Researcher: How can an antibody grip a surface that mixes charged side chains with small nonpolar patches, when burying a charge without a partner is costly? The target is a bacterial acylphosphatase.

Target sequence: MADREAHVIVSGRVQGVWFRASTKEAADRVGARGWVRNLPDGRVEALIQGSEEQVRAVIDFMKVGPPGARVEDIQVVWKEPDQVYDSFSITYA

Starting Fv: VH: QVQLQQPGAELVMPGASVKLSCKASGYTFTIFYMHWVKQRPGEGLEWIGEIRPENGKTNDNQKFKGKATLTVDKSSSTAYMQLSSLTSEDSAVYYCARINLVLPGPWIIDYWGQGTSVTVSS VL: DIQMTQSPSSLSASLGGKVTITCKASQDVRHLLAWYQHKPGKGPRLLIHYAIRPAPGIPSRFSGSGSGRDYSFSISNLEPVDIATYYCLQLRKTGTFGAGTKLELK

Folding the sequences together gives this model.
Amino acid sequence: MADREAHVIVSGRVQGVWFRASTKEAADRVGARGWVRNLPDGRVEALIQGSEEQVRAVIDFMKVGPPGARVEDIQVVWKEPDQVYDSFSITYA
Amino acid sequence: QVQLQQPGAELVMPGASVKLSCKASGYTFTIFYMHWVKQRPGEGLEWIGEIRPENGKTNDNQKFKGKATLTVDKSSSTAYMQLSSLTSEDSAVYYCARINLVLPGPWIIDYWGQGTSVTVSS
Amino acid sequence: DIQMTQSPSSLSASLGGKVTITCKASQDVRHLLAWYQHKPGKGPRLLIHYAIRPAPGIPSRFSGSGSGRDYSFSISNLEPVDIATYYCLQLRKTGTFGAGTKLELK
Repeated sequence: MADREAHVIVSGRVQGVWFRASTKEAADRVGARGWVRNLPDGRVEALIQGSEEQVRAVIDFMKVGPPGARVEDIQVVWKEPDQVYDSFSITYA
Repeated sequence: QVQLQQPGAELVMPGASVKLSCKASGYTFTIFYMHWVKQRPGEGLEWIGEIRPENGKTNDNQKFKGKATLTVDKSSSTAYMQLSSLTSEDSAVYYCARINLVLPGPWIIDYWGQGTSVTVSS
Repeated sequence: DIQMTQSPSSLSASLGGKVTITCKASQDVRHLLAWYQHKPGKGPRLLIHYAIRPAPGIPSRFSGSGSGRDYSFSISNLEPVDIATYYCLQLRKTGTFGAGTKLELK
């Protein structure tokens, strides 16, 4: 697979502010694939697949989030994809 | 750098069809939606639709359903828009455009072709 | 399809003044709305993206606000170079431009 993959966790005021919905909309706009979900501890987690440019665009969105969010920290781990997603979905833990 | 090359002008007859081209360079053509925008003289801008070159999937403005058909040729990195059943209402400048992945939010149209001026004359 | 109602269709304003333009969407567009400046003979220029964020290099006298269905764009300290037509664009699913607002000097 020629695609890149990033595992992303954001912390701060990131739940209850449309963060997941906004991330999906950003991903869909650039054609990135994967998923985003709320974690029980109040963080938001995503797995993002696509070209490096597409994946970086979604990461860069998540660093700031929608206008109601306050992102205090972001963790990014790049890795090789081991399964292929054909869309970007909101999922649940 | 991103470049979107369009022919400058097309003169066409009412009732005919025309196929407008947009040749892309400076980026990986297949992974970015190509957008099309209409500008009538003295009037505003209208979004026509978008196509994802990788799979040919489109999202279209309902106003242009049946009027505009979007396609791509991946081997030549060229997007096409066919306008059918031309009338004077179709006389306009037609732009192809791509989003700019400016942080944050890569949803902005900010790379524009030069535009093709289509004139439908009797 | 999402409809955009842009108001007013034209404005007349004085140098150094402030103008405000609004766009109302038929559905929630989740801040996926941009504002463009368009002058004759030039391509559109992006001013504000994601409803509230200036594009790179855009002066602070340009601002955007709003959420949901209701968005506003303002220019303060008007200069002669601001004479243009202004458009909103929503791009949540399909795209829709507002009808435009032509800005003129008094």

Modeller: It has to cover the nonpolar parts while accommodating the charges, and the starting Fv has no reliable pose. All structures and binding effects here are model predictions, so experiments might show otherwise. Numbering is sequential along each chain, heavy (HC) and light (LC). Each mutant is compared with the parent, the best design so far.

Researcher: How does LC K93F affect recognition of the target?

Modeller: Predicted recognition looks essentially the same. An aromatic ring replaces a positive charge in CDR-L3, but neither version settles into a dependable pose. The parent stays.

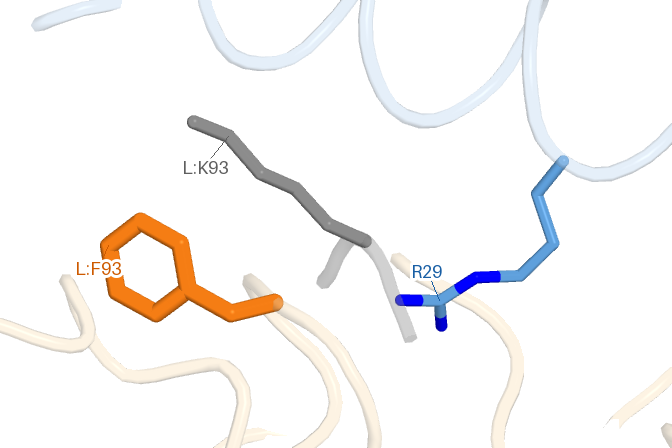
LC K93F near target R29, with the old side chain gray, the new one orange and the target blue. The close-ups each come from a single predicted structure, whose polar contacts are dashed; only those that persist from model to model count as bonds in the text.

Researcher: Would you expect HC P104Y, P106W and W107D with LC Y50R to destabilise the complex?

Modeller: Yes, it is predicted to be destabilised, so they are dropped. Losing two prolines may loosen CDR-H3, while aromatics there and in CDR-L2 become charges. With no trustworthy pose, I can't single out a cause.

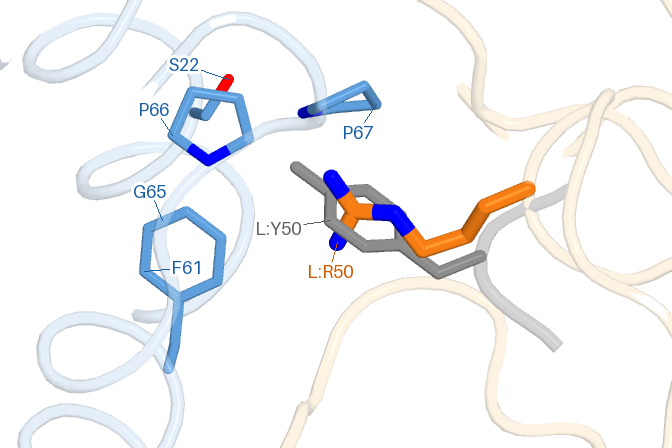
LC Y50R with target S22, F61, G65, P66 and P67.

Researcher: Would I regret ordering HC I31Q, L103H, G105Y and P106M, binding-wise?

Modeller: Probably; predicted binding gets worse. Nonpolar side chains in CDR-H1 and CDR-H3 turn polar, and the latter loop loses a glycine and a proline. The pose remains too uncertain to say which matters.

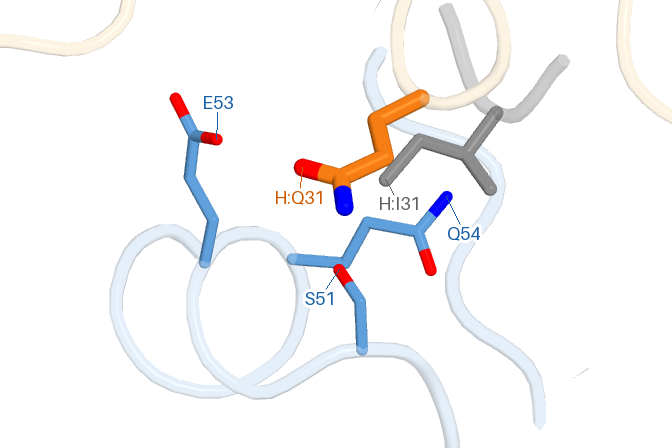
HC I31Q with target S51, E53 and Q54.

Researcher: Would one anticipate weaker binding from HC F32I with LC Y50F, I52L and R92E?

Modeller: Yes, weaker binding is anticipated. CDR-H1 loses a ring, CDR-L2 loses a hydroxyl and changes shape, and a CDR-L3 charge reverses. No reliable contacts explain the decline.

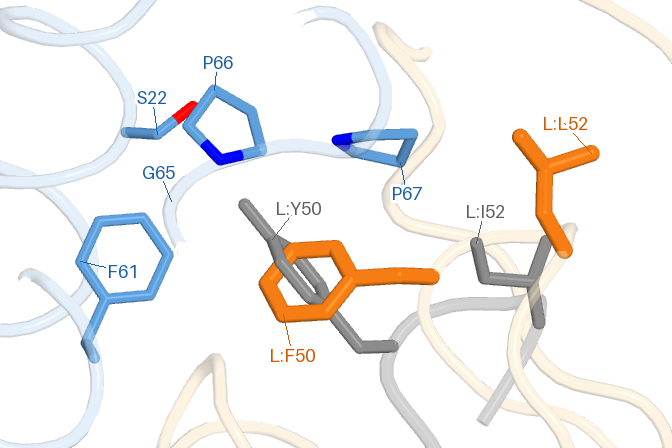
LC Y50F and I52L with target S22, F61, G65, P66 and P67.

Researcher: What does HC E50R do to recognition?

Modeller: Recognition is predicted to suffer. This lone charge reversal suggests that CDR-H2 prefers the acid to a longer, positive side chain here, though neither pose is firm enough to identify a partner.

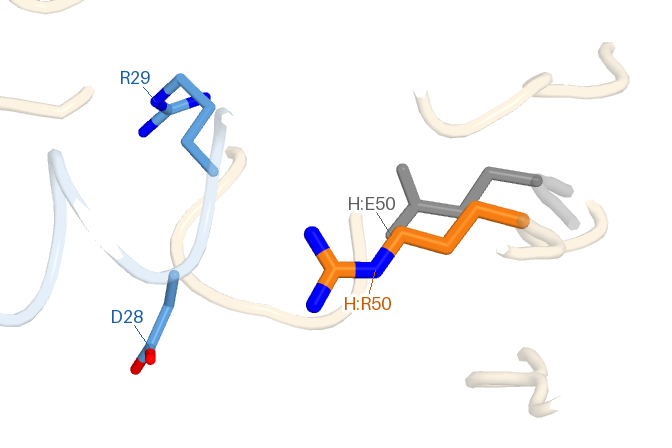
HC E50R with target D28 and R29.

Researcher: Would HC F32N, H35Y and L103R with LC K93E destabilise the complex?

Modeller: Yes, the model expects so. The mutations reshape CDR-H1, put a charge in place of a CDR-H3 leucine and reverse one in CDR-L3. Docking stays unresolved, leaving the cause open.

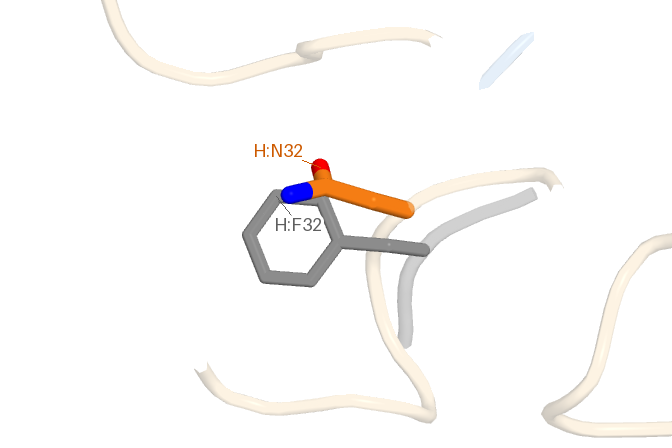
HC F32N, with the old binder overlaid on the new pose and no target residue close enough to draw.

Researcher: Is HC G105Q with LC R30L, R53I and L91Q an order I'd regret?

Modeller: Probably; computed binding worsens. The LC loops lose two arginines and a leucine, and CDR-H3 loses a flexible glycine, but there is no settled interface to interpret. The starting design remains the parent.

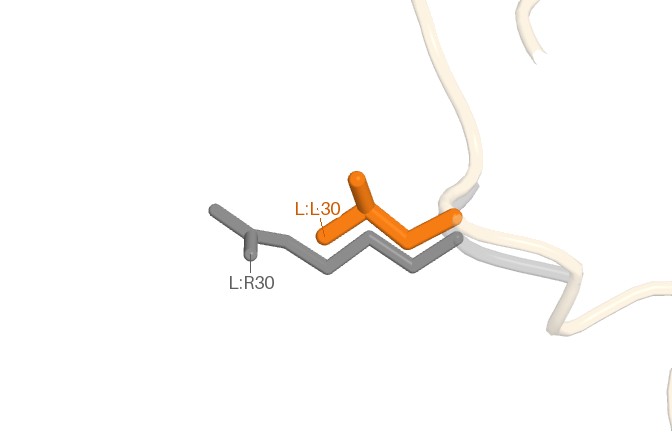
LC R30L, with the old binder overlaid on the new pose and no target residue within drawing range.

Researcher: Should LC H31F bind less well than the parent?

Modeller: No; one would anticipate better binding. With histidine there is no reliable pose, whereas this CDR-L1 phenylalanine rests against target P67. Aromatic faces pair well with proline rings, which plausibly provides a foothold. This mutant becomes the parent.

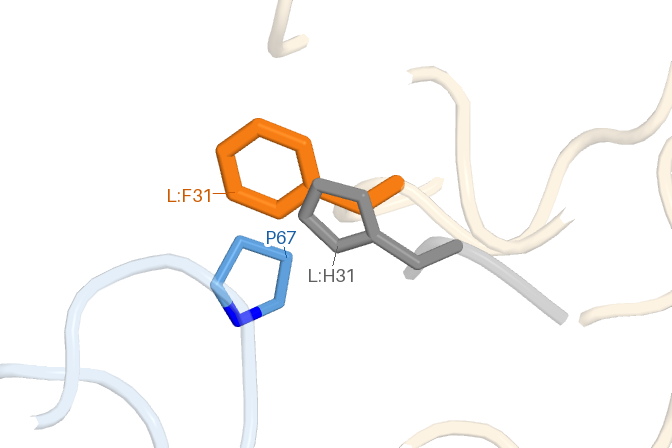
LC H31F with target P67.

Researcher: Can you help me understand the effect of HC V102I on recognition?

Modeller: It looks essentially the same in the prediction. Neither side chain at this CDR-H3 position keeps contact with the target, so the extra carbon apparently has nothing to cover. Valine stays.

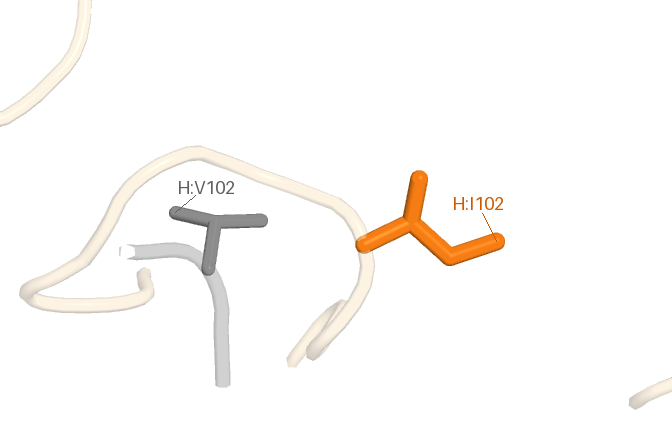
HC V102I, with the old binder overlaid on the new pose and no target residue near enough to show.

Researcher: Would you expect HC N100D to destabilise the complex?

Modeller: No, the complex is predicted to be greatly stabilised. The CDR-H3 asparagine has no lasting contact, and the aspartate only grazes target R29, but the pose shifts. HC V102, L103 and P104 now lie against target A26, A57 and D60, respectively. HC L101 leaves target V30, and HC R52 loses a hydrogen bond to the target G31 backbone while escaping the like charge of target R33.

I infer that an acid near target R29 favors a placement with better loop packing and less repulsion. This is the new parent.

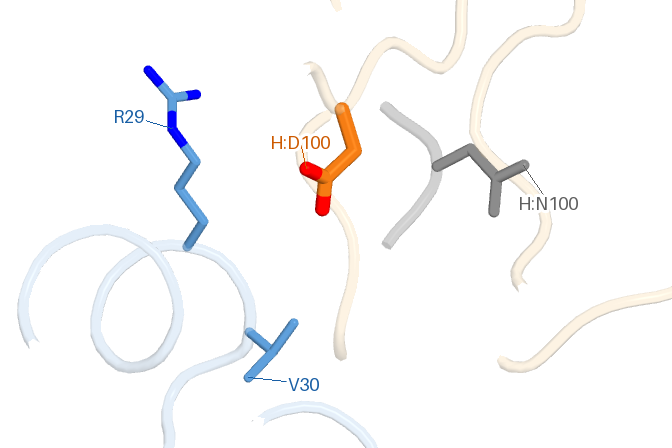
HC N100D with target R29 and V30, with the old binder overlaid on the new pose.

Researcher: On this parent, would I regret ordering HC V102I?

Modeller: Not really; predicted binding is about unchanged. Valine already covers target A26 and F61, and isoleucine also reaches target E25. Either branched side chain seems to suffice, and the parent stays.

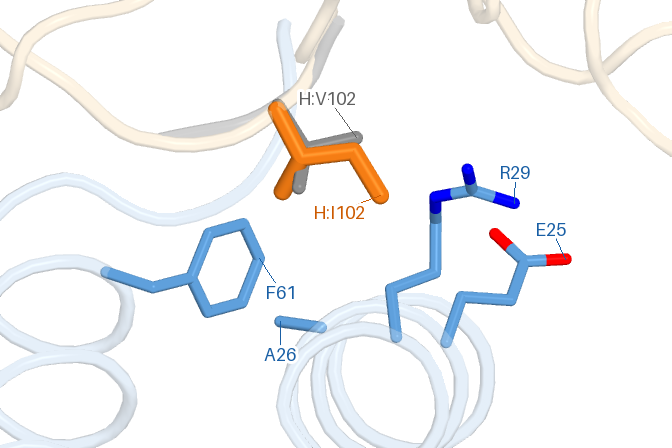
HC V102I with target E25, A26, R29 and F61.

Researcher: Would one anticipate HC I109T binding less well?

Modeller: No, comparable binding is anticipated. Neither residue at this CDR-H3 position steadily meets the target, which may be why a smaller, polar side chain is tolerated. It isn't adopted.

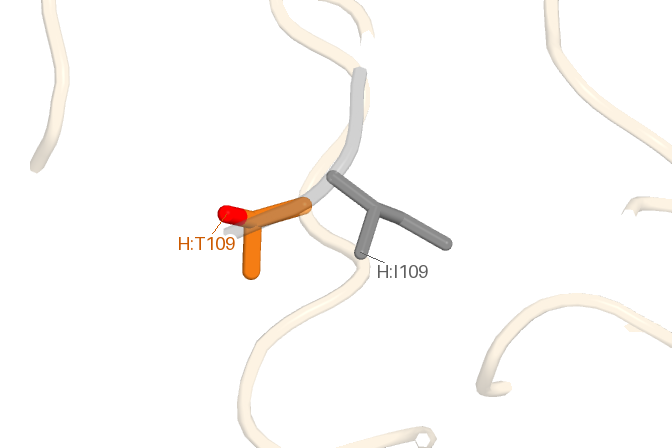
HC I109T, with no target residue close enough to draw.

Researcher: How is recognition affected by LC Y50F alone?

Modeller: Modelled recognition is essentially the same. The CDR-L2 ring still covers target F61, P66 and P67 but loses its hydrogen bond to target S22. Elsewhere, LC L32 gains contact with target E25, LC R30 loses its salt bridge to that residue, and HC P104 leaves target V64. The ring seems to matter more than the hydroxyl. The parent keeps tyrosine.

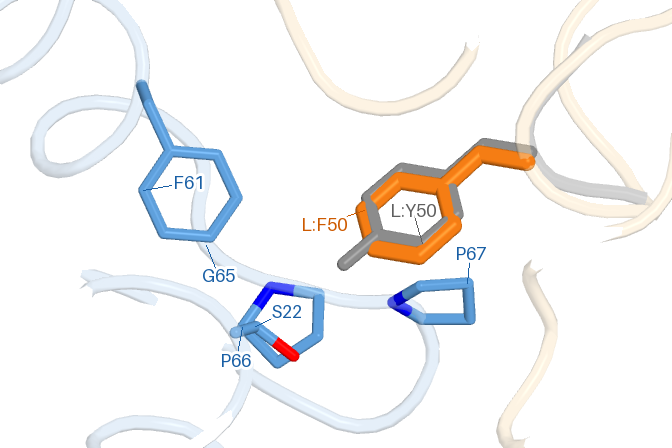
LC Y50F with target S22, F61, G65, P66 and P67.

Researcher: Would HC V102I, I108G and I109T with LC A51V destabilise the complex?

Modeller: No, the prediction is a more stable complex. HC I102 again adds target E25 to its contacts, while HC positions 108 and 109 have no steady contact before or after. In CDR-L2, LC V51 brushes target P67, which alanine doesn't steadily reach. LC F31 also spreads onto target W18 and P66.

HC V102I and I109T each change little alone, so the gain may come from the other two or from the combination. All four carry forward.

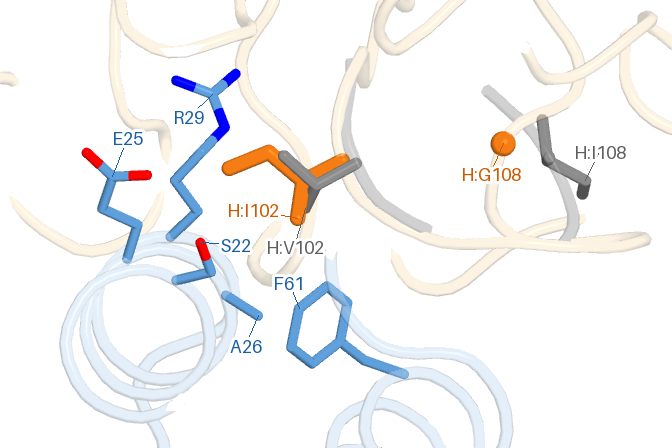
HC V102I and I108G with target S22, E25, A26, R29 and F61.

Researcher: Is HC P106E something I'd regret ordering?

Modeller: No, it improves predicted binding and is kept. Neither proline nor glutamate holds a target contact, so contacts don't explain this. A change in CDR-H3 flexibility or charge might.

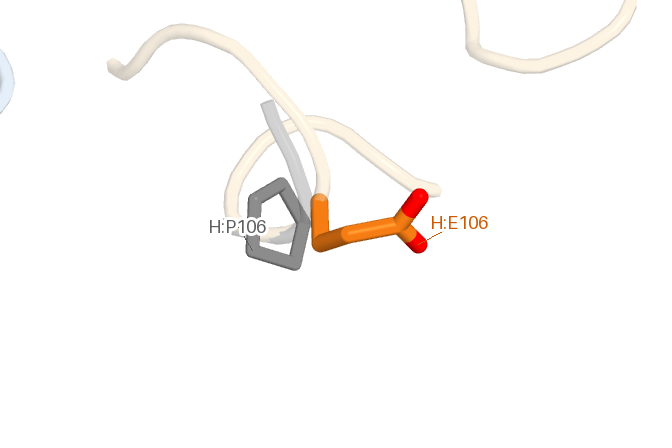
HC P106E, with no target residue near enough to show.

Researcher: Which design is best overall, and what does this target want?

Modeller: The best carries HC N100D, V102I, P106E, I108G and I109T with LC H31F and A51V. It has a confident modelled interface and is predicted to bind far better than the start.

Its sequence: VH: QVQLQQPGAELVMPGASVKLSCKASGYTFTIFYMHWVKQRPGEGLEWIGEIRPENGKTNDNQKFKGKATLTVDKSSSTAYMQLSSLTSEDSAVYYCARIDLILPGEWGTDYWGQGTSVTVSS VL: DIQMTQSPSSLSASLGGKVTITCKASQDVRFLLAWYQHKPGKGPRLLIHYVIRPAPGIPSRFSGSGSGRDYSFSISNLEPVDIATYYCLQLRKTGTFGAGTKLELK

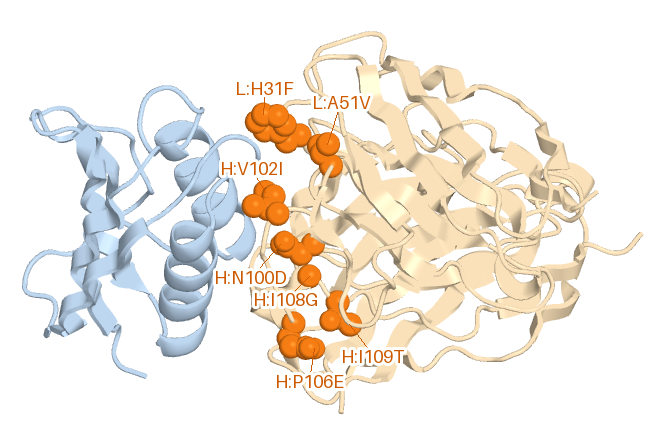
The whole final complex, with the target pale blue, the binder pale orange and the changed side chains as orange spheres.

The predictions favor aromatic rings at LC 31 and 50, over the patch formed by target W18, F61, P66 and P67, with LC I52 alongside. On the target's helices they favor nonpolar side chains: valine or isoleucine at HC 102 against target A26 and F61, HC L103 on target A57, and HC P104 on target D60, F61 and V64. HC W107 lies along target E53, R56, A57 and D60, hydrogen-bonding to the last, while HC I31 covers target V30, E53 and Q54.

Polar partners complete the modelled site. Target R29 forms a salt bridge with HC E50 and rests against HC Y33, and target E25 pairs with LC R30. HC T28 hydrogen-bonds to target E53, while HC R52 and LC R53 bond to the backbones of target D28 and G65, respectively. Most of these roles are inferred from the structure alone.

The predictions also favor acids at HC 100 and 106, though neither holds a steady contact in this design. They argue against arginine at HC 50, where it would likely repel target R29, and, more tentatively because the mutations come in groups, against making the nonpolar contact residues polar or charged.